# Tuning a helical minibinder for a putative transcriptional regulator

The target, a putative transcriptional regulator: MEKKYLEHIVSLEELKASHYRVLLLLNIDKLTQTDIARKLDIKRQNVNKIFKTLIEYGLIEEVETVGKSKFFKAVDPKKINLNIPGQLKFV

The starting binder, 92 residues long: MKEAEIIASIKRLRRDFERTQASVNGNPDASKATLGRAIETLLNHIETADSLLDEVEAHASPENKKRLKRTAHALIRRIKRQNLLTAARKIQ

Modelled complex:
């Protein structure tokens, strides 16, 4: 895991344990919100809130749609700098 | 909870985290199942730390609040870092 990615993720104080659980699962596999809800035994509406936060910070992205099912994965660490609003453009 | 209890809980969490960290880092050949259990333990440490931050905010004395917040934030960053590194080992 790249140091820059690690330091960035750790610095986001608004990410709680539940966000970390979801982010870690999506680093391993591409999964739907239904998959996450089942794996973590939490309500879909809570998964949706977590996904909105992770998407807002550019940490996960949709990677595939099969029918109406949207699969997500953690964003490639090399791409994180491009997805962070208003950051990283001093060089 | 009372400030003394908050302080004791932060110290206990630090010790528990350091035990988990030493166990994981001292076992370079850990199975994926062992790493998975460590990841869950570290996630539980993060949950505890988040709760303790809330307790500091609500109940710490003005004279200690800034210091306790700084201590808890530093600890949670250490726990989060270890968790991500442990997950990376499990994937490999």
């Amino acid at each position: 895991m790249e140091k820059k990615y690690l330091e960035h993720i750790v610095s986001l104080e608004e990410l709680k344990a539940s966000h970390y659980r979801v982010l870690l699962l999506l680093n391993i596999d591409k999964l739907t919100q239904t998959d996450i809800a089942r794996k973590l035994d939490i309500k879909r509406q809570n998964v949706n809130k977590i996904f909105k936060t992770l998407i807002e910070y550019g940490l996960i992205e949709e990677v595939e749609t099969v029918g109406k099912s949207k699969f997500f994965k953690a964003v490639d660490p090399k791409k994180i700098n491009l997805n962070i609003p208003g950051q990283l453009k001093f060089v | 909870m009372k400030e003394a209890e908050i302080i004791a809980s932060i110290k206990r969490l630090r010790r528990d985290f350091e035990r988990t960290q030493a166990s994981v880092n001292g076992n370079p050949d850990a199975s994926k199942a062992t790493l998975g259990r460590a990841i869950e333990t570290l996630l539980n440490h993060i949950e505890t730390a988040d709760s303790l931050l809330d307790e500091v905010e609500a109940h710490a004395s003005p004279e200690n609040k800034k210091r306790l917040k700084r201590t808890a934030h530093a600890l949670i960053r250490r726990i989060k870092r270890q968790n991500l590194l442990t997950a990376a080992r499990k994937i490999q």

The site lies near the start of the target sequence. Target helices supply the hydrophobic L6, I9, V10, A17, Y20 and L24 along with the charged R21, and a target loop carries E13, L15 and K16. The binder faces them with helices 2 and 3.

All structures and binding changes here come from computation, and none is measured. Each step edits the current lead, the best binder so far, and is compared with it.

## 1. E47->F/R81->A

Problem: Binder E47 touches target A17 and forms a salt bridge with target R21. Binder R81 touches target L6 and pairs with target E7. Does E47->F/R81->A send binding up, down, or leave it flat?

Solution: Down, the prediction says. No reliable complex emerges, so neither edit can be singled out.

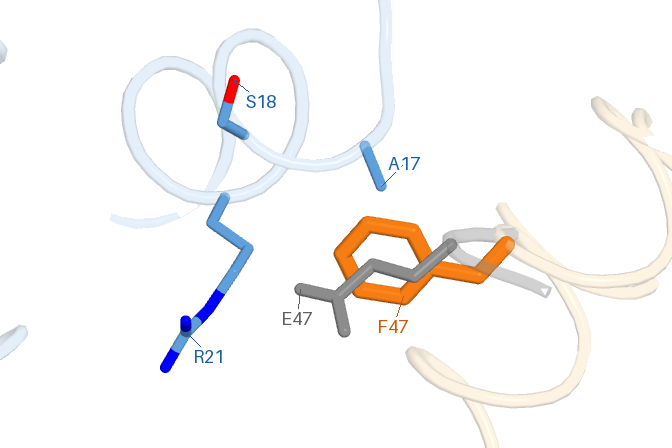
E47->F near target A17, S18 and R21, with the old side chain gray, the new one orange and target residues blue. These views use one predicted model apiece and draw its polar contacts as dashes; the description keeps to bonds found in a majority of the models.

## 2. E47->A/L85->E

Problem: E47->A/L85->E removes the same bridge to target R21 and replaces a helix 3 leucine resting on target L6. Worth it?

Solution: Probably not; binding is predicted to fall. The binder's placement is uncertain, but a carboxylate plausibly makes a poor neighbor for target L6.

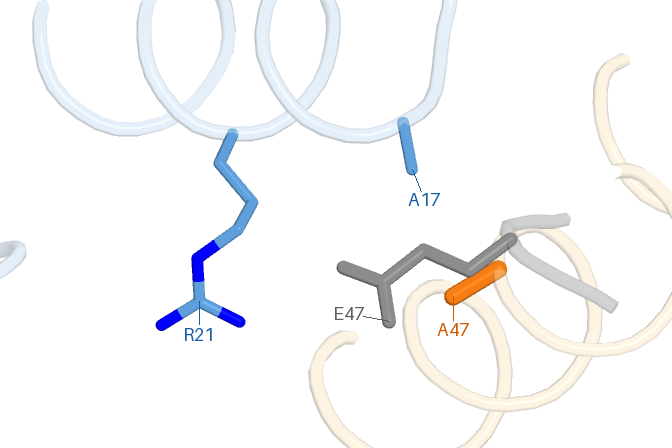
E47->A beside target A17 and R21.

## 3. I46->R/E47->I

Problem: Binder I46 and E47, on helix 2, both touch target A17. Claim: I46->R/E47->I leaves binding about the same. True or false?

Solution: False; predicted binding is far weaker, with no dependable pose. Arginine may be unwelcome so near positively charged target K16 and R21.

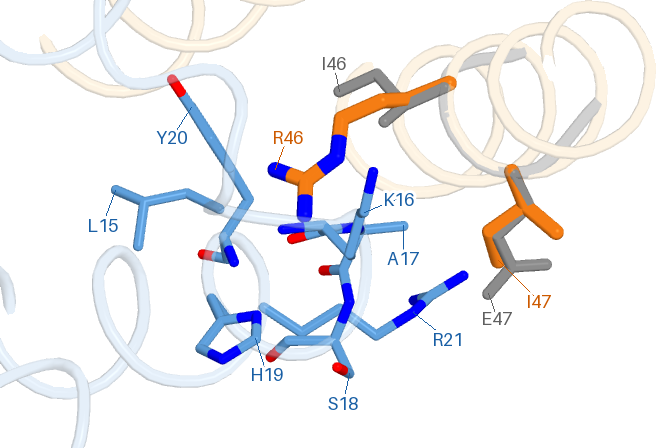
I46->R/E47->I laid onto the earlier design's pose, near target K16, A17, Y20 and R21.

## 4. I76->R/R81->V

Problem: On helix 3, binder I76 makes no steady contact, while R81 meets target L6 and E7. Up, down, or flat for I76->R/R81->V?

Solution: Up, by a large predicted margin, and this becomes the current lead. Binder R76 hydrogen-bonds to the backbone of target E13, and V81 sits against target V10. Binder E47 and I91 loosen their packing against target A17 and N27, respectively. A loop anchor and a compact hydrophobic contact probably outweigh the lost bridge to target E7, though their shares are unknown.

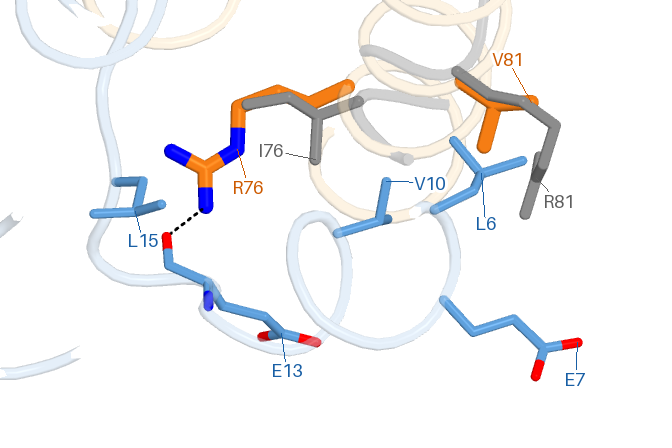
I76->R/R81->V with target L6, E7, V10, E13 and L15.

## 5. E47->A/I91->N

Problem: Binder E47 still pairs with target R21, and I91, near the binder's end, grazes target N27. Is E47->A/I91->N worth making?

Solution: Probably not; a steep fall in binding is predicted. The complex is unresolved, and the modest contacts involved do not explain so large a drop.

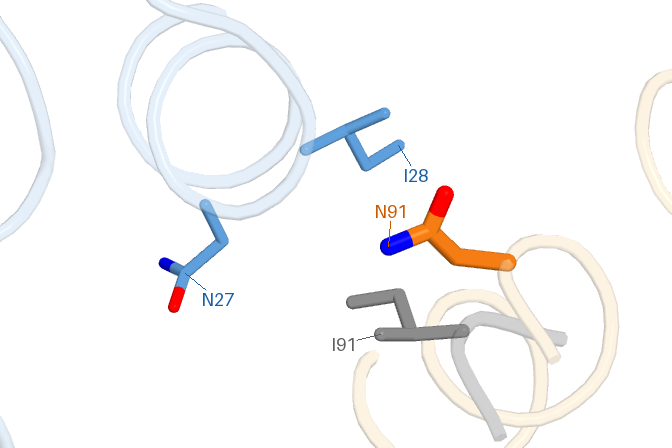
I91->N near target N27 and I28.

## 6. L43->M/L84->Y

Problem: Binder L43 lies against target Y20, R21 and L24, and binder L84 nestles among target M1, L6, I9 and Y20. Claim: L43->M/L84->Y binds about as well as the current lead. True or false?

Solution: False; it is predicted to bind far worse and cannot be placed reliably. Both leucines occupy the hydrophobic center, where a change of shape is probably hard to accommodate.

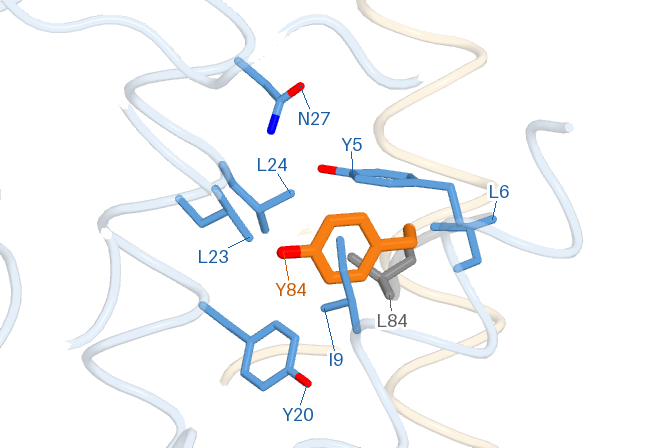
L84->Y among target L6, I9, Y20, L23 and L24.

## 7. R76->Y/L84->F

Problem: R76->Y/L84->F puts aromatic rings in place of the arginine holding target E13 and the leucine beside target I9 and Y20. Up, down, or flat?

Solution: Down, sharply, in the prediction. Binder Y76 bonds to the backbone of target A17 instead, and F84 additionally reaches target L23, L24 and N27. Other packing appears, but binder E40 and N44 both release target R21, and L43 leaves target Y20. The binder seems to shift, trading polar anchors for extra packing.

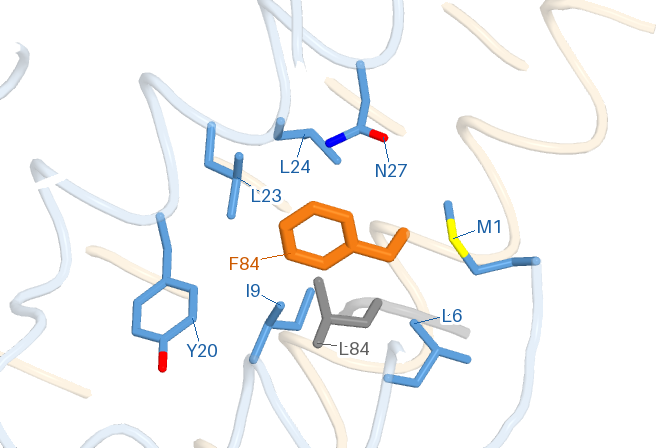
L84->F among target M1, L6, I9, Y20, L23, L24 and N27.

## 8. L43->D/K80->L

Problem: Binder K80 hydrogen-bonds to the backbone of target L15 and, like binder L43, leans on target Y20. Is L43->D/K80->L worth a try?

Solution: Probably not; modelled binding drops heavily, leaving no trustworthy pose. Aspartate would bring charge into a hydrophobic patch, and leucine's side chain cannot donate lysine's hydrogen bond. Either could hurt.

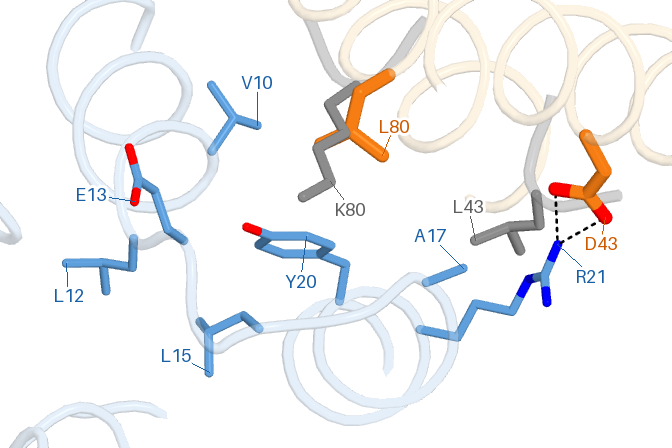
L43->D/K80->L with target V10, L15, Y20 and R21.

## 9. K80->L/I91->N

Problem: K80->L/I91->N changes the lysine holding target L15 and the isoleucine brushing target N27. Claim: binding stays about equal. True or false?

Solution: False; much weaker binding is expected, and the arrangement is uncertain. Losing the bond to the target loop is a plausible cause, though I91->N may contribute.

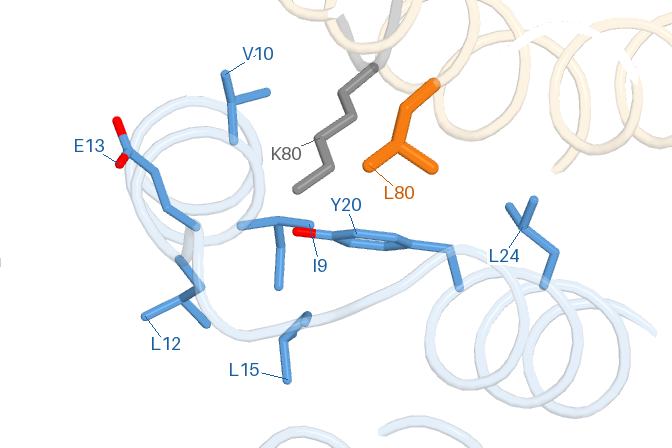
K80->L near target V10, E13, L15 and Y20.

## 10. L43->F/I46->K

Problem: Binder L43 contacts target Y20, R21 and L24, while binder I46, one turn along, covers target A17 and Y20. Up, down, or flat for L43->F/I46->K?

Solution: Down, with a large predicted loss and no convincing complex. Added bulk, or positive charge near target R21, may spoil the fit of helix 2.

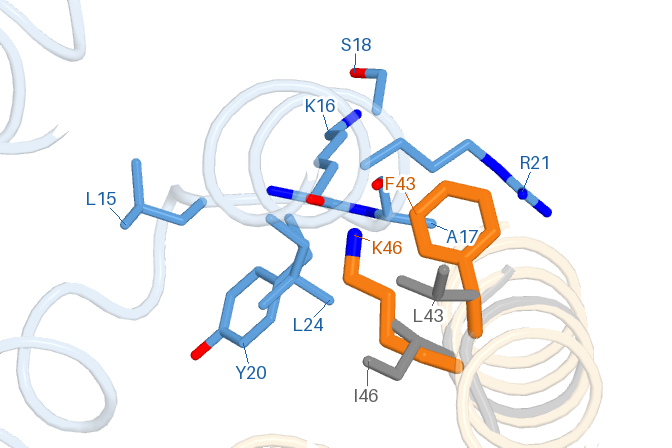
L43->F/I46->K laid onto the earlier design's pose, near target A17, Y20, R21 and L24.

## 11. E40->D/R76->M

Problem: Binder E40 forms a salt bridge with target R21, and R76 holds the backbone of target E13. Would E40->D/R76->M pay off?

Solution: Probably not; computed binding falls a long way, and no clear pose results. The shorter aspartate may struggle to reach its partner, and methionine cannot reproduce arginine's hydrogen bond.

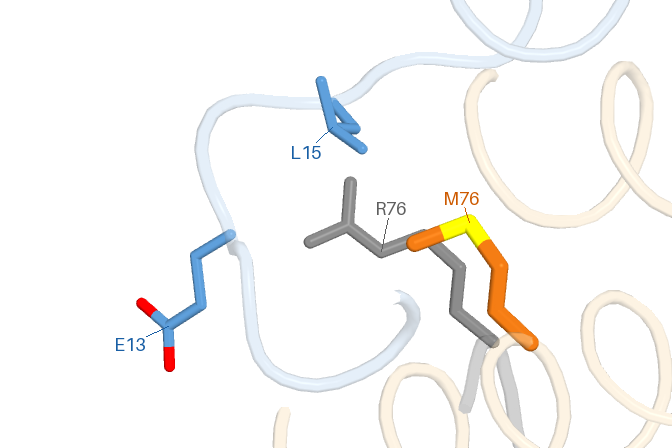
R76->M beside target E13 and L15.

## 12. E47->A/N83->A

Problem: Binder E47 pairs with target R21, and N83, on helix 3, skims target Y20 and L24. Claim: E47->A/N83->A matches the current lead. True or false?

Solution: False; it is predicted to bind better and becomes the current lead. Binder A47 lightly touches target A17, A83 brushes target L24, and the unedited A87 now settles against that leucine. Smaller side chains may let the helices sit closer. The E47 bridge appears dispensable, which casts suspicion on the partner edits in steps 2 and 5.

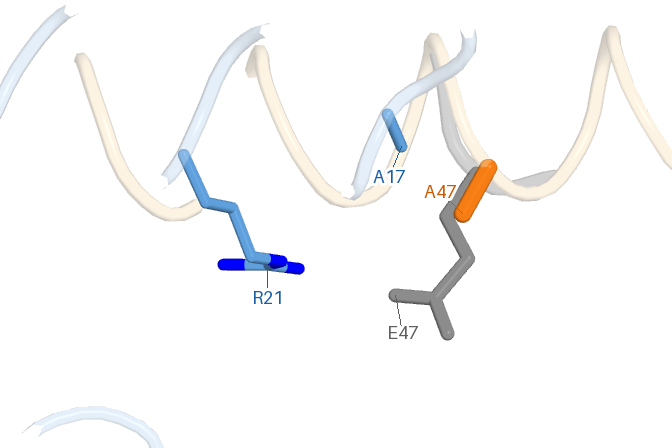
E47->A with target A17 and R21.

## 13. A47->I/A87->W

Problem: A47->I/A87->W enlarges two binder alanines, the first just reaching target A17 and the second resting on target L24. Up, down, or flat?

Solution: Down, and the predicted loss is large. Binder I47 presses on target A17 and W87 spans target M1, L24 and N27, but binder D50 loses its hold on target K16 and A17. The bulk may lever that anchor away.

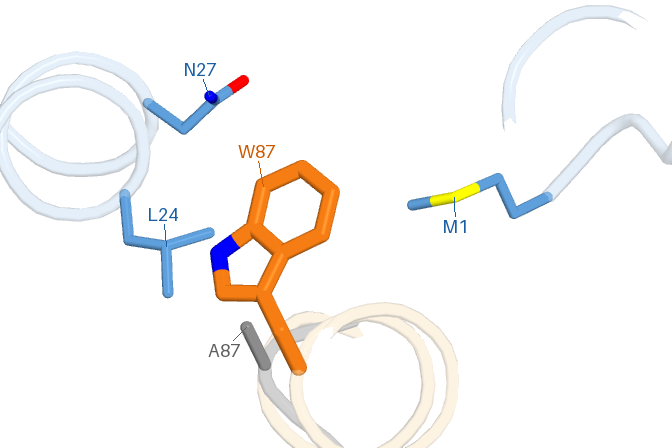
A87->W with target M1, L24 and N27.

## 14. A47->I/H73->K

Problem: Binder A47 has only faint contact with target A17, as does H73, on helix 3, with target E13. Is A47->I/H73->K worth it?

Solution: Probably not; binding is predicted to weaken greatly. Binder I47 meets target A17 and K73 forms a salt bridge with target E13. However, binder R76 loses its backbone bond and ends up near the like-charged target K16, while binder N44 and D50 lose contact with target R21 and K16, respectively. The new contacts seem to displace more useful ones.

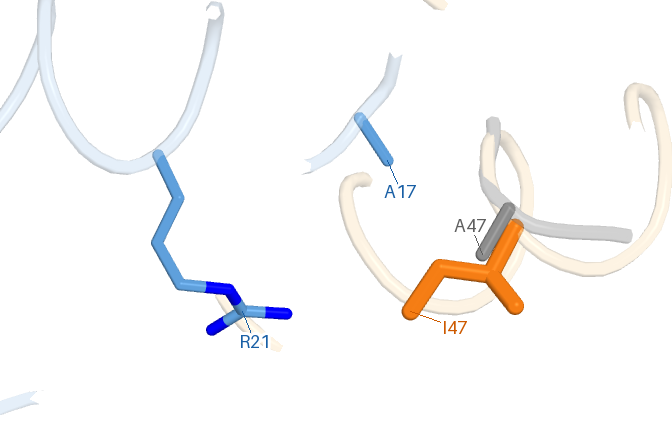
A47->I beside target A17 and R21.

## 15. N44->D/E55->Q

Problem: On helix 2, binder N44 hydrogen-bonds to target R21, while binder E55 has no lasting target contact. Claim: N44->D/E55->Q leaves binding about equal. True or false?

Solution: True, as modelled, so the current lead stays. Binder D44 makes a salt bridge with target R21. That arginine already pairs with binder E40, so a second charge may add little.

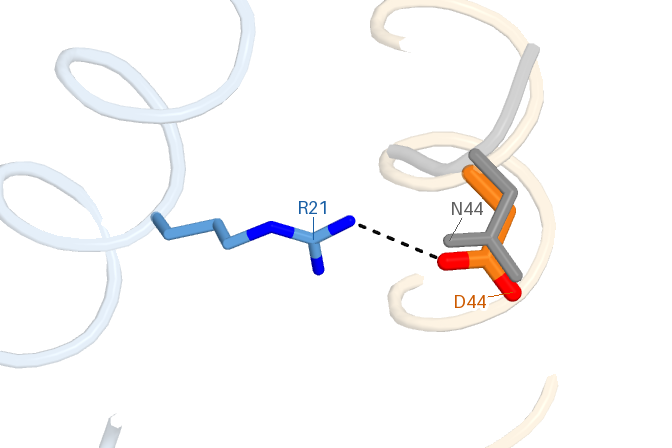
N44->D beside target R21.

## 16. L43->F/D50->W

Problem: Binder L43 touches target Y20 and R21. Binder D50 lies against target K16 and bonds to the backbone of target A17. Up, down, or flat for L43->F/D50->W?

Solution: Down, far down, by prediction, with no credible placement. Tryptophan cannot accept a hydrogen bond as aspartate does, and phenylalanine may crowd the center.

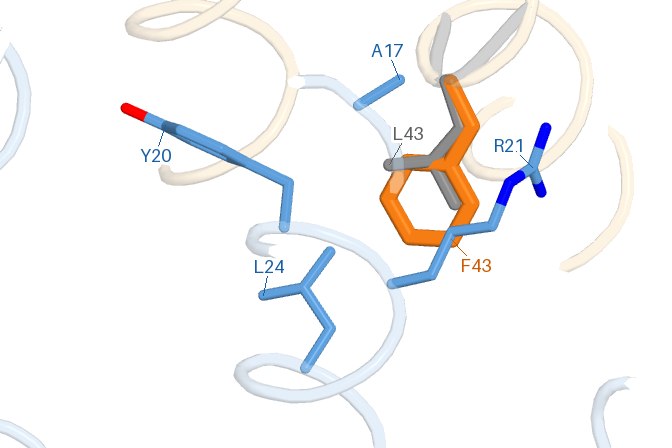
L43->F laid onto the earlier design's pose, near target A17, Y20, R21 and L24.

## 17. I39->M/K80->L

Problem: Binder I39, on helix 2, grazes target L24, and K80 engages target L15 and Y20. Is I39->M/K80->L a good trade?

Solution: Probably not; expected binding is far poorer and the pose is unreliable. K80->L has now fared badly with three different partners, which suggests the lysine matters, although it is never edited alone.

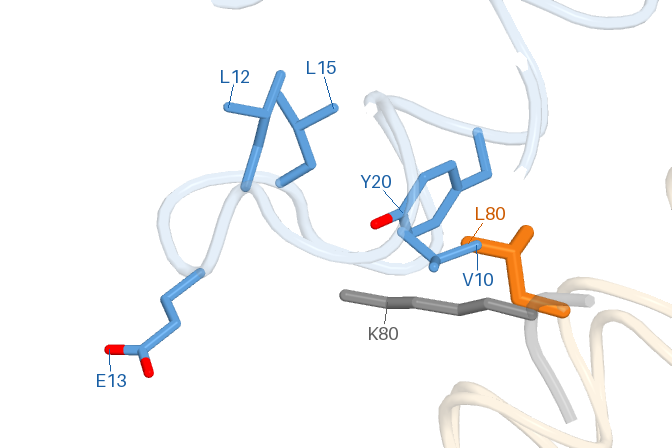
K80->L with target V10, L12, E13, L15 and Y20.

## 18. D50->E/A83->M

Problem: D50->E/A83->M lengthens the aspartate holding target K16 and A17 and the alanine brushing target L24. Claim: binding hardly changes. True or false?

Solution: False; the variant is predicted to bind far worse. Binder E50 keeps the aspartate's contacts. Binder M83 reaches target Y20, but L43 and I46 lose that ring, and A87 leaves target L24. Methionine may wedge the surfaces apart, though the longer acid could also shift them.

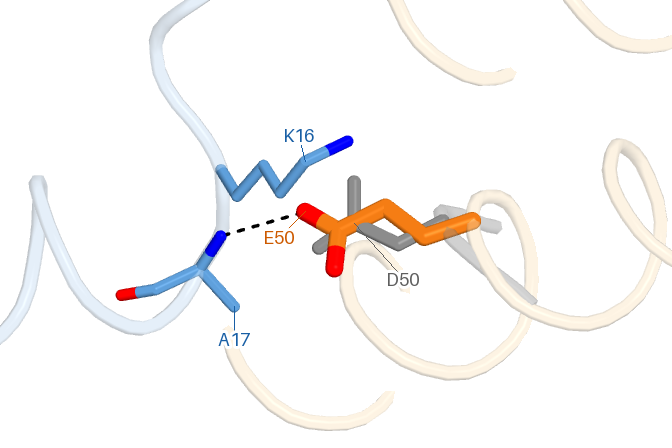
D50->E beside target K16 and A17.

## What this target wants

The best design comes from step 12. It carries E47->A/I76->R/R81->V/N83->A and is predicted to bind far better than the start.

Its sequence: MKEAEIIASIKRLRRDFERTQASVNGNPDASKATLGRAIETLLNHIATADSLLDEVEAHASPENKKRLKRTAHALRRRIKVQALLTAARKIQ

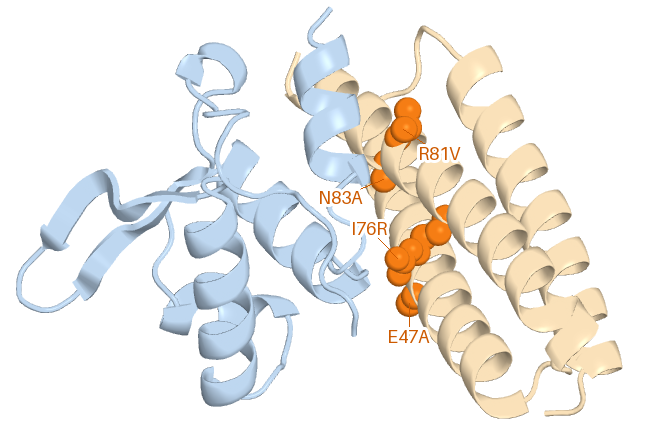
The whole final complex, with the target pale blue, the binder pale orange and side chains that differ from the start as orange spheres.

The predictions favor an aliphatic center. Binder L43, I46 and L84 surround target Y20, binder V81 and L85 cover target V10 and L6, and binder I91 meets target N27 at the edge.

Around that center they favor polar anchors. Binder D50, R76 and K80 bond to the target backbone at A17, E13 and L15, respectively, and binder R77 pairs with target E13. Target R21 takes binder E40 plus either asparagine or aspartate at position 44.

Alanine is favored at binder positions 47, 83 and 87. Because edits come in pairs, individual effects remain inferences, but the predictions argue against charges at binder 43, 46 and 85, aromatic rings at 43, 84 and 87, and any new contact that comes at the cost of an existing backbone anchor.